# Editing a minibinder against a Paraburkholderia winged helix-turn-helix protein

The target was a winged helix-turn-helix domain-containing protein from Paraburkholderia.

Target sequence: MRATRTQLAGYDSMTGAKRCTQKQMILNLFYSPHMTLTRQEIADRTNLRLSSVCGRVRELIDGEALKVRGTQKCAATGVHNETLGLPAEVAA

Starting binder sequence: SLEDLYDLYYFVKDIEKNPEGVQALDEEVEHVEELMSPEHVEKLKKIAKKYKKKIKNGTFTEEDSKKAAKELSEVLEKVIDERLAAQ

This is the structural model for those sequences.
Amino acid sequence: MRATRTQLAGYDSMTGAKRCTQKQMILNLFYSPHMTLTRQEIADRTNLRLSSVCGRVRELIDGEALKVRGTQKCAATGVHNETLGLPAEVAA
Amino acid sequence: SLEDLYDLYYFVKDIEKNPEGVQALDEEVEHVEELMSPEHVEKLKKIAKKYKKKIKNGTFTEEDSKKAAKELSEVLEKVIDERLAAQ
């Protein structure tokens, strides 16, 4: 039995709601204008998969809800990861 | 799901910006391995192993993160192309 338009629409809506929820979970972490986190730190705090965090962060940066603020050296890898924070205008 | 495969693709492209993501590669690949051929899964795991070894040995560099992102994304582009051709 093929999926109906109603079943497909319901499925698509549920997928969109999950992505919205993930974005909000990430944004809620930034409760201070000076706060910055790496993608891994965001994943650790939200319990989302790192790939999901990367996808949501890309979307949030494109929408200007988050901004690359700098870099932070990772002791485990010896190289730098981007740090993210609220845009300056929101951080005021 | 196919969305998870696209998330994996952009995750590997972002390794240049988030090199510690190399450490999560095995888990991320396994999450979607049923959407890829065993050959492609093996290639991704071999690339991940190569760069994880450099991290363990203390020889991992910023240039390595760029190379890893390129090597991994090229494999995933083939995976995505194959799935689109199968529609």

All structures and outcomes here came from computer prediction, not from measurement in an assay.

## 1. p.Glu20Ala + p.Glu28Asp

The variant p.Glu20Ala + p.Glu28Asp, with both edits in binder helix 2, ranked lower than the starting design. Ala20 kept a backbone hydrogen bond to target Asn81 but lost the glutamate's packing against Gln40, Cys74 and Asn81. Asp28 still touched target Arg49 and hydrogen-bonded to Ser51, but no longer bonded to the backbone of Leu50 and Ser51. Shortening either side chain could have caused the decline.

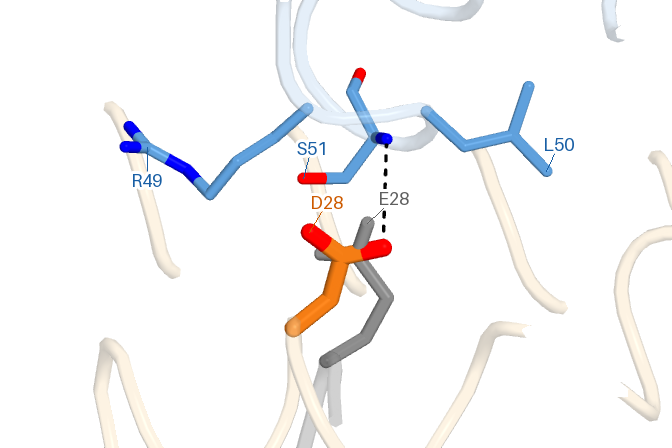
Binder edit p.Glu28Asp, with the old side chain in gray, the new one in orange, and target Arg49, Leu50 and Ser51 in blue. Dashes in these pictures mark polar contacts in a single prediction; the text follows the consensus of the predictions, so the two can differ.

## 2. p.Phe11Ile + p.Glu28Gln

Combining p.Phe11Ile + p.Glu28Gln was predicted to be strongly deleterious. In the starting design, Phe11 of helix 1 lay against target Leu50, Ser51 and Cys54, beside the backbone held by binder Glu28. The variant could not be placed reliably on the target, so the lost aromatic ring and the lost charge both remained possible causes.

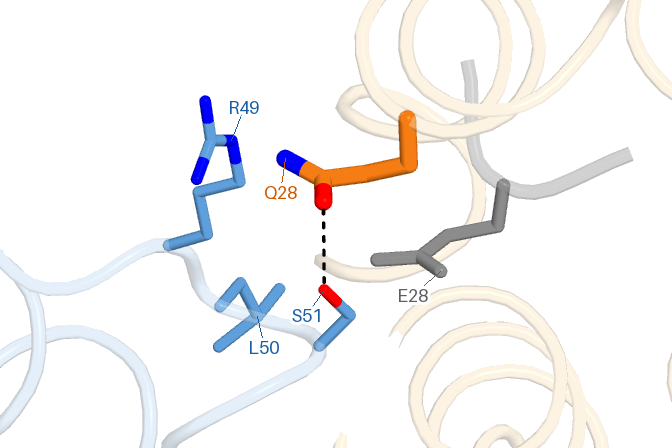
Binder edit p.Glu28Gln beside target Arg49, Leu50 and Ser51.

## 3. p.Glu3Asn + p.Glu28Arg

The pair p.Glu3Asn + p.Glu28Arg ranked far below the starting design. Binder Glu3, in helix 1, had only grazed target Thr15 and Arg19, whereas Glu28 had been closely engaged. An arginine cannot accept the same hydrogen bonds and might repel target Arg49, but no dependable complex emerged, and neither edit was tested alone.

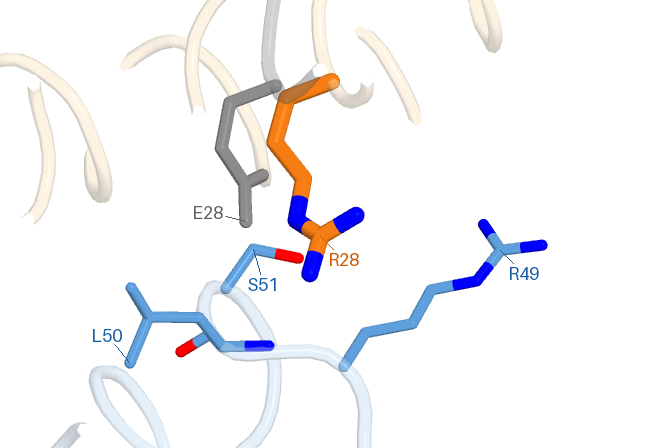
Binder edit p.Glu28Arg with target Arg49, Leu50 and Ser51.

## 4. p.Glu20Gln

The edit p.Glu20Gln was predicted to be neutral, leaving the starting design as the current lead. Gln20 preserved the packing against target Gln40 and Cys74 and the backbone hydrogen bond to Asn81, while trading packing on Asn81 for another hydrogen bond. A negative charge therefore seemed dispensable here.

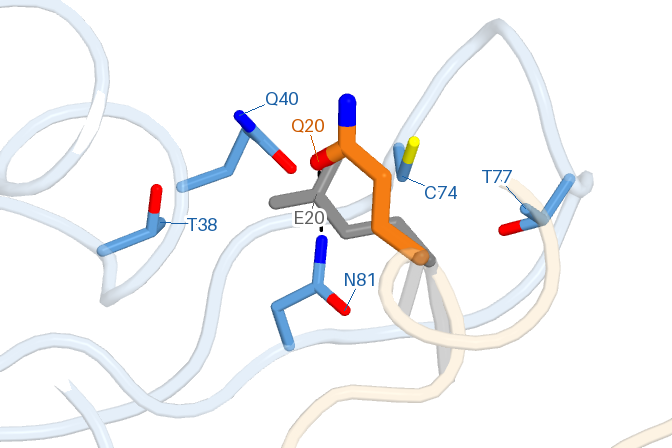
Binder edit p.Glu20Gln among target Thr38, Gln40, Cys74 and Asn81.

## 5. p.Tyr10Asp

In helix 1, p.Tyr10Asp was expected to enhance affinity. Tyr10 had simply rested against target Arg58, whereas Asp10 formed a salt bridge with it and packed against Cys54, Gly55 and Arg58. A small acid probably suited this positively charged stretch of target helix better than a bulky ring did. This variant became the current lead.

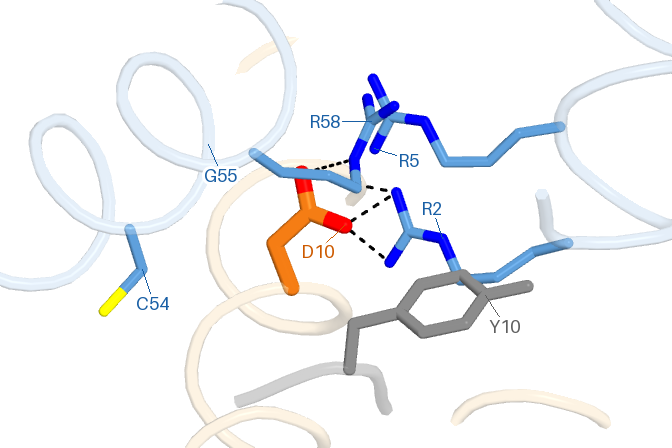
Binder edit p.Tyr10Asp near target Cys54, Gly55 and Arg58.

## 6. p.Glu63Lys

The charge reversal p.Glu63Lys, in helix 4, ranked level with the current lead and was not kept. Neither side chain made a lasting contact with the target. A salt bridge appeared elsewhere, between binder Glu3 and target Arg19, without evident benefit.

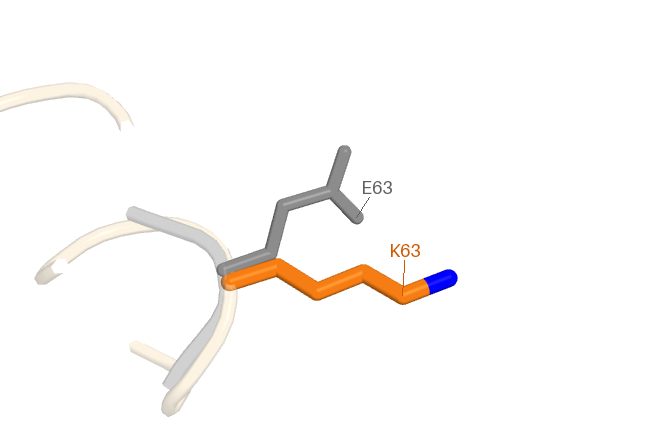
Binder edit p.Glu63Lys, with no target residue close enough to draw.

## 7. p.Asn18His

In the loop after helix 1, p.Asn18His underperformed in silico. His18 retained the asparagine's contact with target Arg39 and also reached Cys54. However, binder Asp10 lost its packing against target Cys54 and Arg58, and binder Asp14 lost the salt bridge it made to Arg39 in the current lead. The larger ring may have disturbed these neighbors.

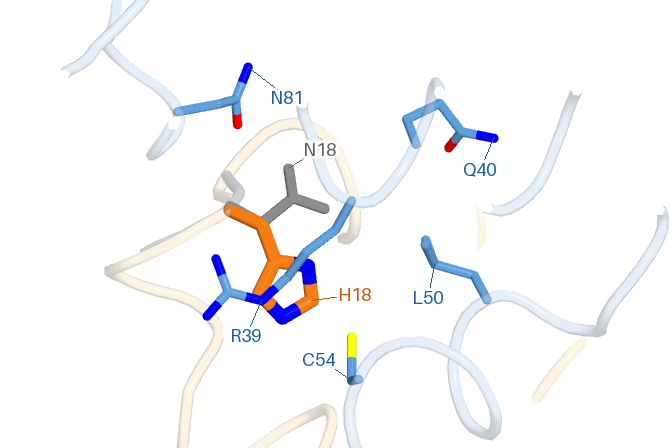
Binder edit p.Asn18His with target Arg39, Cys54 and Asn81.

## 8. p.Asp7Gln

The helix 1 edit p.Asp7Gln was predicted to destabilize the complex severely. Asp7 had packed against target Ser51 and Ser52 and formed a salt bridge with Arg56, while Gln7 offered only hydrogen bonds to Ser52 and Arg56. Binder Asp10 also lost touch with target Cys54 and Gly55, and binder Asp14 switched from Arg39 to Arg58. A longer, neutral side chain apparently could not stand in for the compact acid, even with new hydrogen bonds.

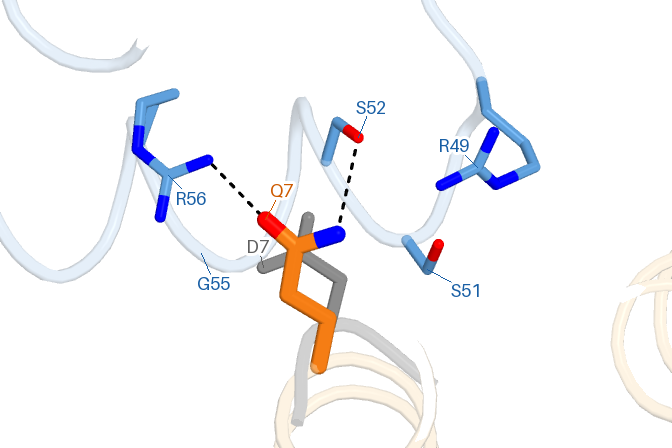
Binder edit p.Asp7Gln beside target Ser51, Ser52 and Arg56.

## 9. p.Glu3Arg

With p.Glu3Arg, predicted affinity was essentially unchanged, and the current lead stayed. Where Glu3 had made only glancing contact, Arg3 packed against target Arg19 despite their like charges. Binder Asp14 gained a salt bridge to target Arg58, but binder Lys17 drew near that same positive charge, and Asp10 and Asp14 lost their packing on target Cys54. These shifts may have offset one another.

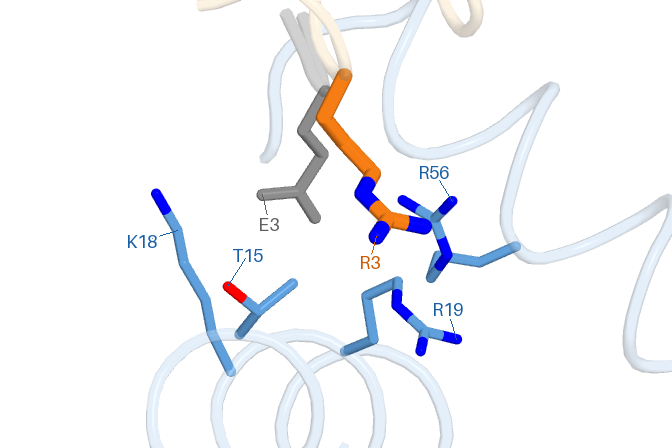
Binder edit p.Glu3Arg near target Thr15, Lys18 and Arg19.

## 10. p.Tyr9Lys + p.Phe11Tyr

The helix 1 pair p.Tyr9Lys + p.Phe11Tyr was neutral in silico and was set aside. Binder position 9 had no consistent target partner before or after, and Tyr11 covered target Leu50, Ser51 and Cys54 as Phe11 had, suggesting that either ring fitted. New contacts from binder Glu3 to target Arg19 and binder Asn18 to target Asn81 brought no net gain.

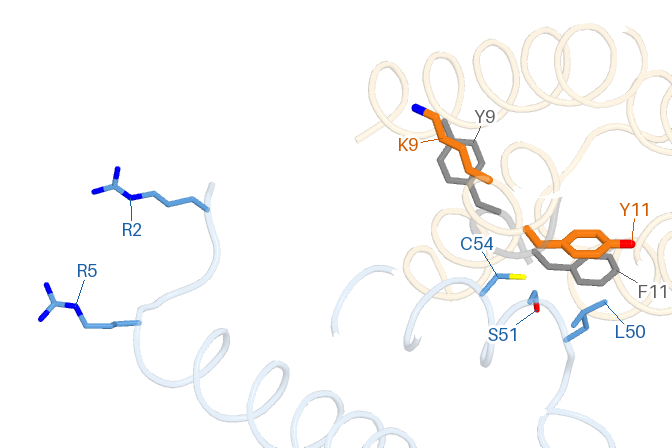
Binder edits p.Tyr9Lys + p.Phe11Tyr with target Arg2, Arg5, Leu50, Ser51 and Cys54.

## 11. p.Asp7Tyr + p.Leu84Trp

The variant p.Asp7Tyr + p.Leu84Trp was expected to reduce affinity sharply. Tyr7 leaned on target Ser51 and Arg56 but could not form the salt bridge, while Trp84, in helix 4, made a new contact with target Thr6. Among other shifts, binder Asp10 and Glu28 lost packing against target Cys54 and Arg49, respectively. The parallel with p.Asp7Gln pointed to the missing acid, although a cost from Trp84 could not be excluded.

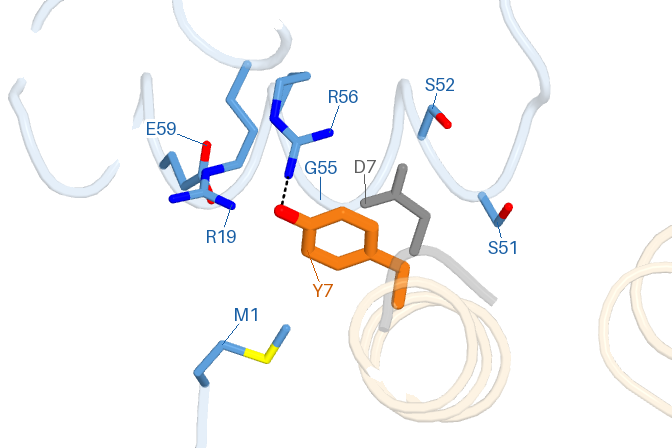
Binder edit p.Asp7Tyr among target Ser51, Ser52 and Arg56.

## 12. p.Tyr6Ile

Also in helix 1, p.Tyr6Ile ranked lower than the current lead. Tyr6 had no persistent target contact and Ile6 merely brushed target Arg5, so direct contacts did not explain the result. The effect may have been indirect, since binder Asp10 lost its packing against target Cys54 and Gly55, and binder Asp14 exchanged Arg39 for Arg58.

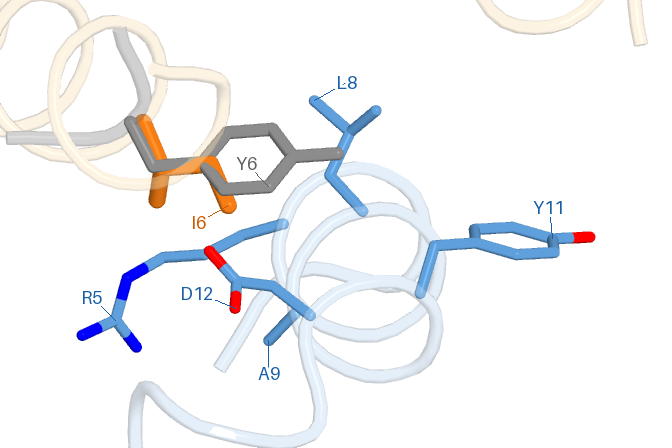
Binder edit p.Tyr6Ile near target Arg5, Leu8 and Ala9.

## 13. p.Leu8Phe + p.Lys17Thr

Together, the helix 1 edits p.Leu8Phe + p.Lys17Thr outperformed the current lead in silico. Their own contacts hardly changed: Phe8, like Leu8, only skimmed target Ser51, and Thr17 kept the packing and backbone-to-backbone hydrogen bond with target Glu82. Elsewhere, binder Asp14 added a salt bridge to target Arg58, binder Lys13 settled against that arginine despite its charge, and binder Glu20 lost contact with target Cys74.

Removing a lysine near the target's arginines may have helped, or Phe8 may have adjusted how the helix sat, but neither edit was isolated. Both were carried forward with Asp10 as the current lead.

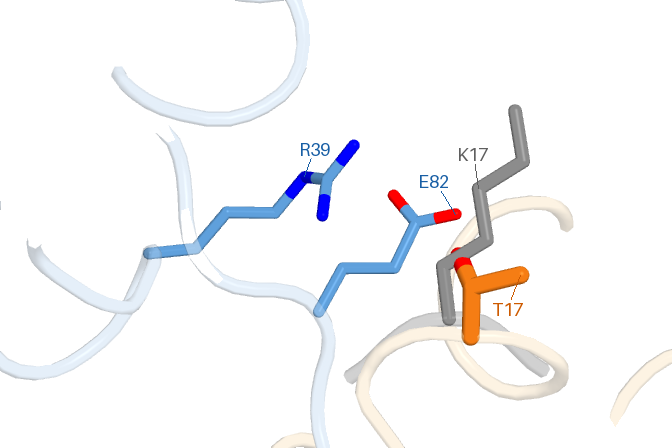
Binder edit p.Lys17Thr beside target Arg39 and Glu82.

## 14. p.Asp81Lys

In helix 4, p.Asp81Lys was predicted to be neutral and was not adopted. Neither residue engaged the target steadily. As at binder position 63, reversing a charge outside the interface seemed to matter little.

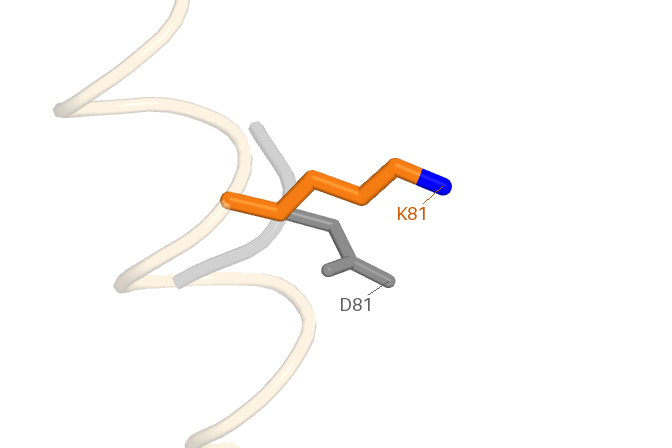
Binder edit p.Asp81Lys, with no target residue within drawing range.

## 15. p.Lys13Arg

The helix 1 edit p.Lys13Arg ranked alongside the current lead, which was retained. Arg13 lost the lysine's packing against target Arg58 but stayed close to it, and binder Glu20 regained target Cys74. Exchanging one positive side chain for another presumably left any repulsion in place.

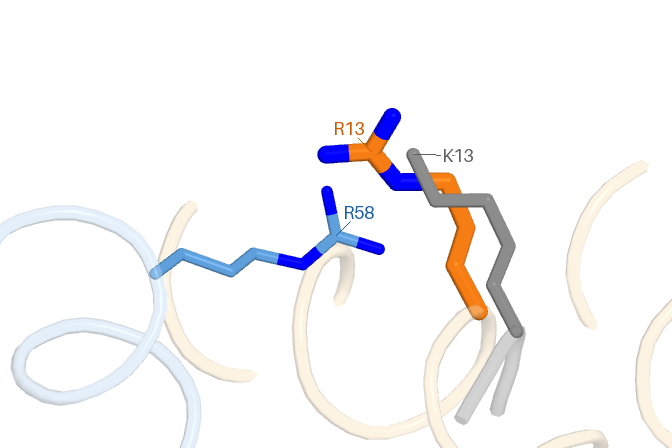
Binder edit p.Lys13Arg next to target Arg58.

## 16. p.Asp14Trp

In helix 1, p.Asp14Trp was predicted to be highly deleterious. Asp14 had formed salt bridges with target Arg39 and Arg58 and touched Cys54. Trp14 packed against Arg39, Leu50 and Cys54 but gave up those bridges. Binder Thr17 also lost its backbone hydrogen bond to target Glu82, and binder Lys13 parted from Arg58. Hydrophobic packing apparently could not repay the lost charge pairing, and the ring's bulk may have displaced the end of the helix.

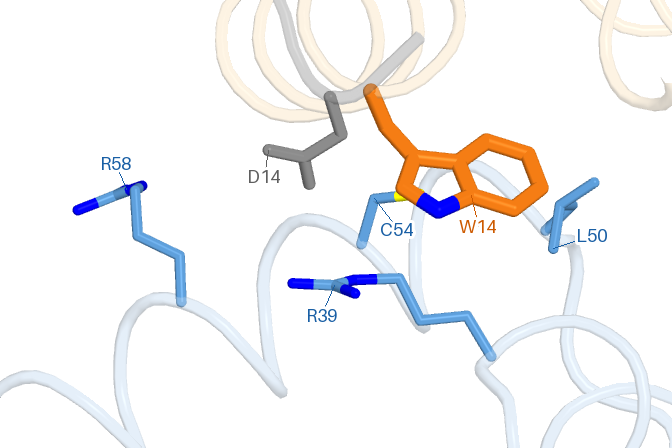
Binder edit p.Asp14Trp among target Arg39, Leu50, Cys54 and Arg58.

## The final design

The best design was variant 13, carrying p.Leu8Phe + p.Tyr10Asp + p.Lys17Thr. It ranked far higher than the starting design, and its interface was predicted with confidence.

Final binder sequence: SLEDLYDFYDFVKDIETNPEGVQALDEEVEHVEELMSPEHVEKLKKIAKKYKKKIKNGTFTEEDSKKAAKELSEVLEKVIDERLAAQ

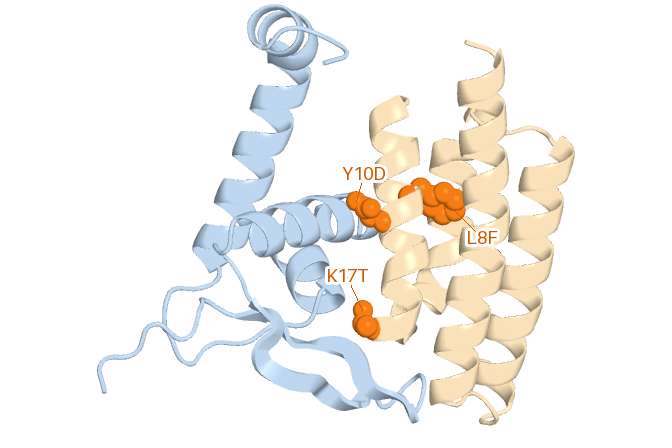
The final complex, with the target in pale blue, the binder in pale orange, and side chains that differ from the start as orange spheres.

## What this target wants from a binder

The predictions favored a row of short acids on binder helix 1 facing the target's arginines: Asp7 for Arg56, Asp10 for Arg58, and Asp14 for both Arg39 and Arg58. Beside them, phenylalanine or tyrosine at binder position 11 covered target Leu50, Ser51 and Cys54. Binder Phe8 and Thr17 were favored as a pair, with the backbone at position 17 bonded to target Glu82.

In helix 2, glutamate appeared to suit position 28, reaching the backbone of target Leu50 and Ser51, although every replacement came with a second edit. Position 20 accepted glutamate or glutamine against target Gln40 and Asn81. Binder His31 met target Arg49, and binder Pro19, Ile55, Phe60 and Glu62 lined the target stretch from Thr77 to Asn81, but their preferences went untested.

The predictions argued against replacing the acids at binder positions 7 and 14 with larger neutral residues, and against histidine at 18 or isoleucine at 6. Charge reversals at 3, 63 and 81 gained nothing. Overall, added bulk was a poor trade when it cost the central acids their fit against the target's arginines.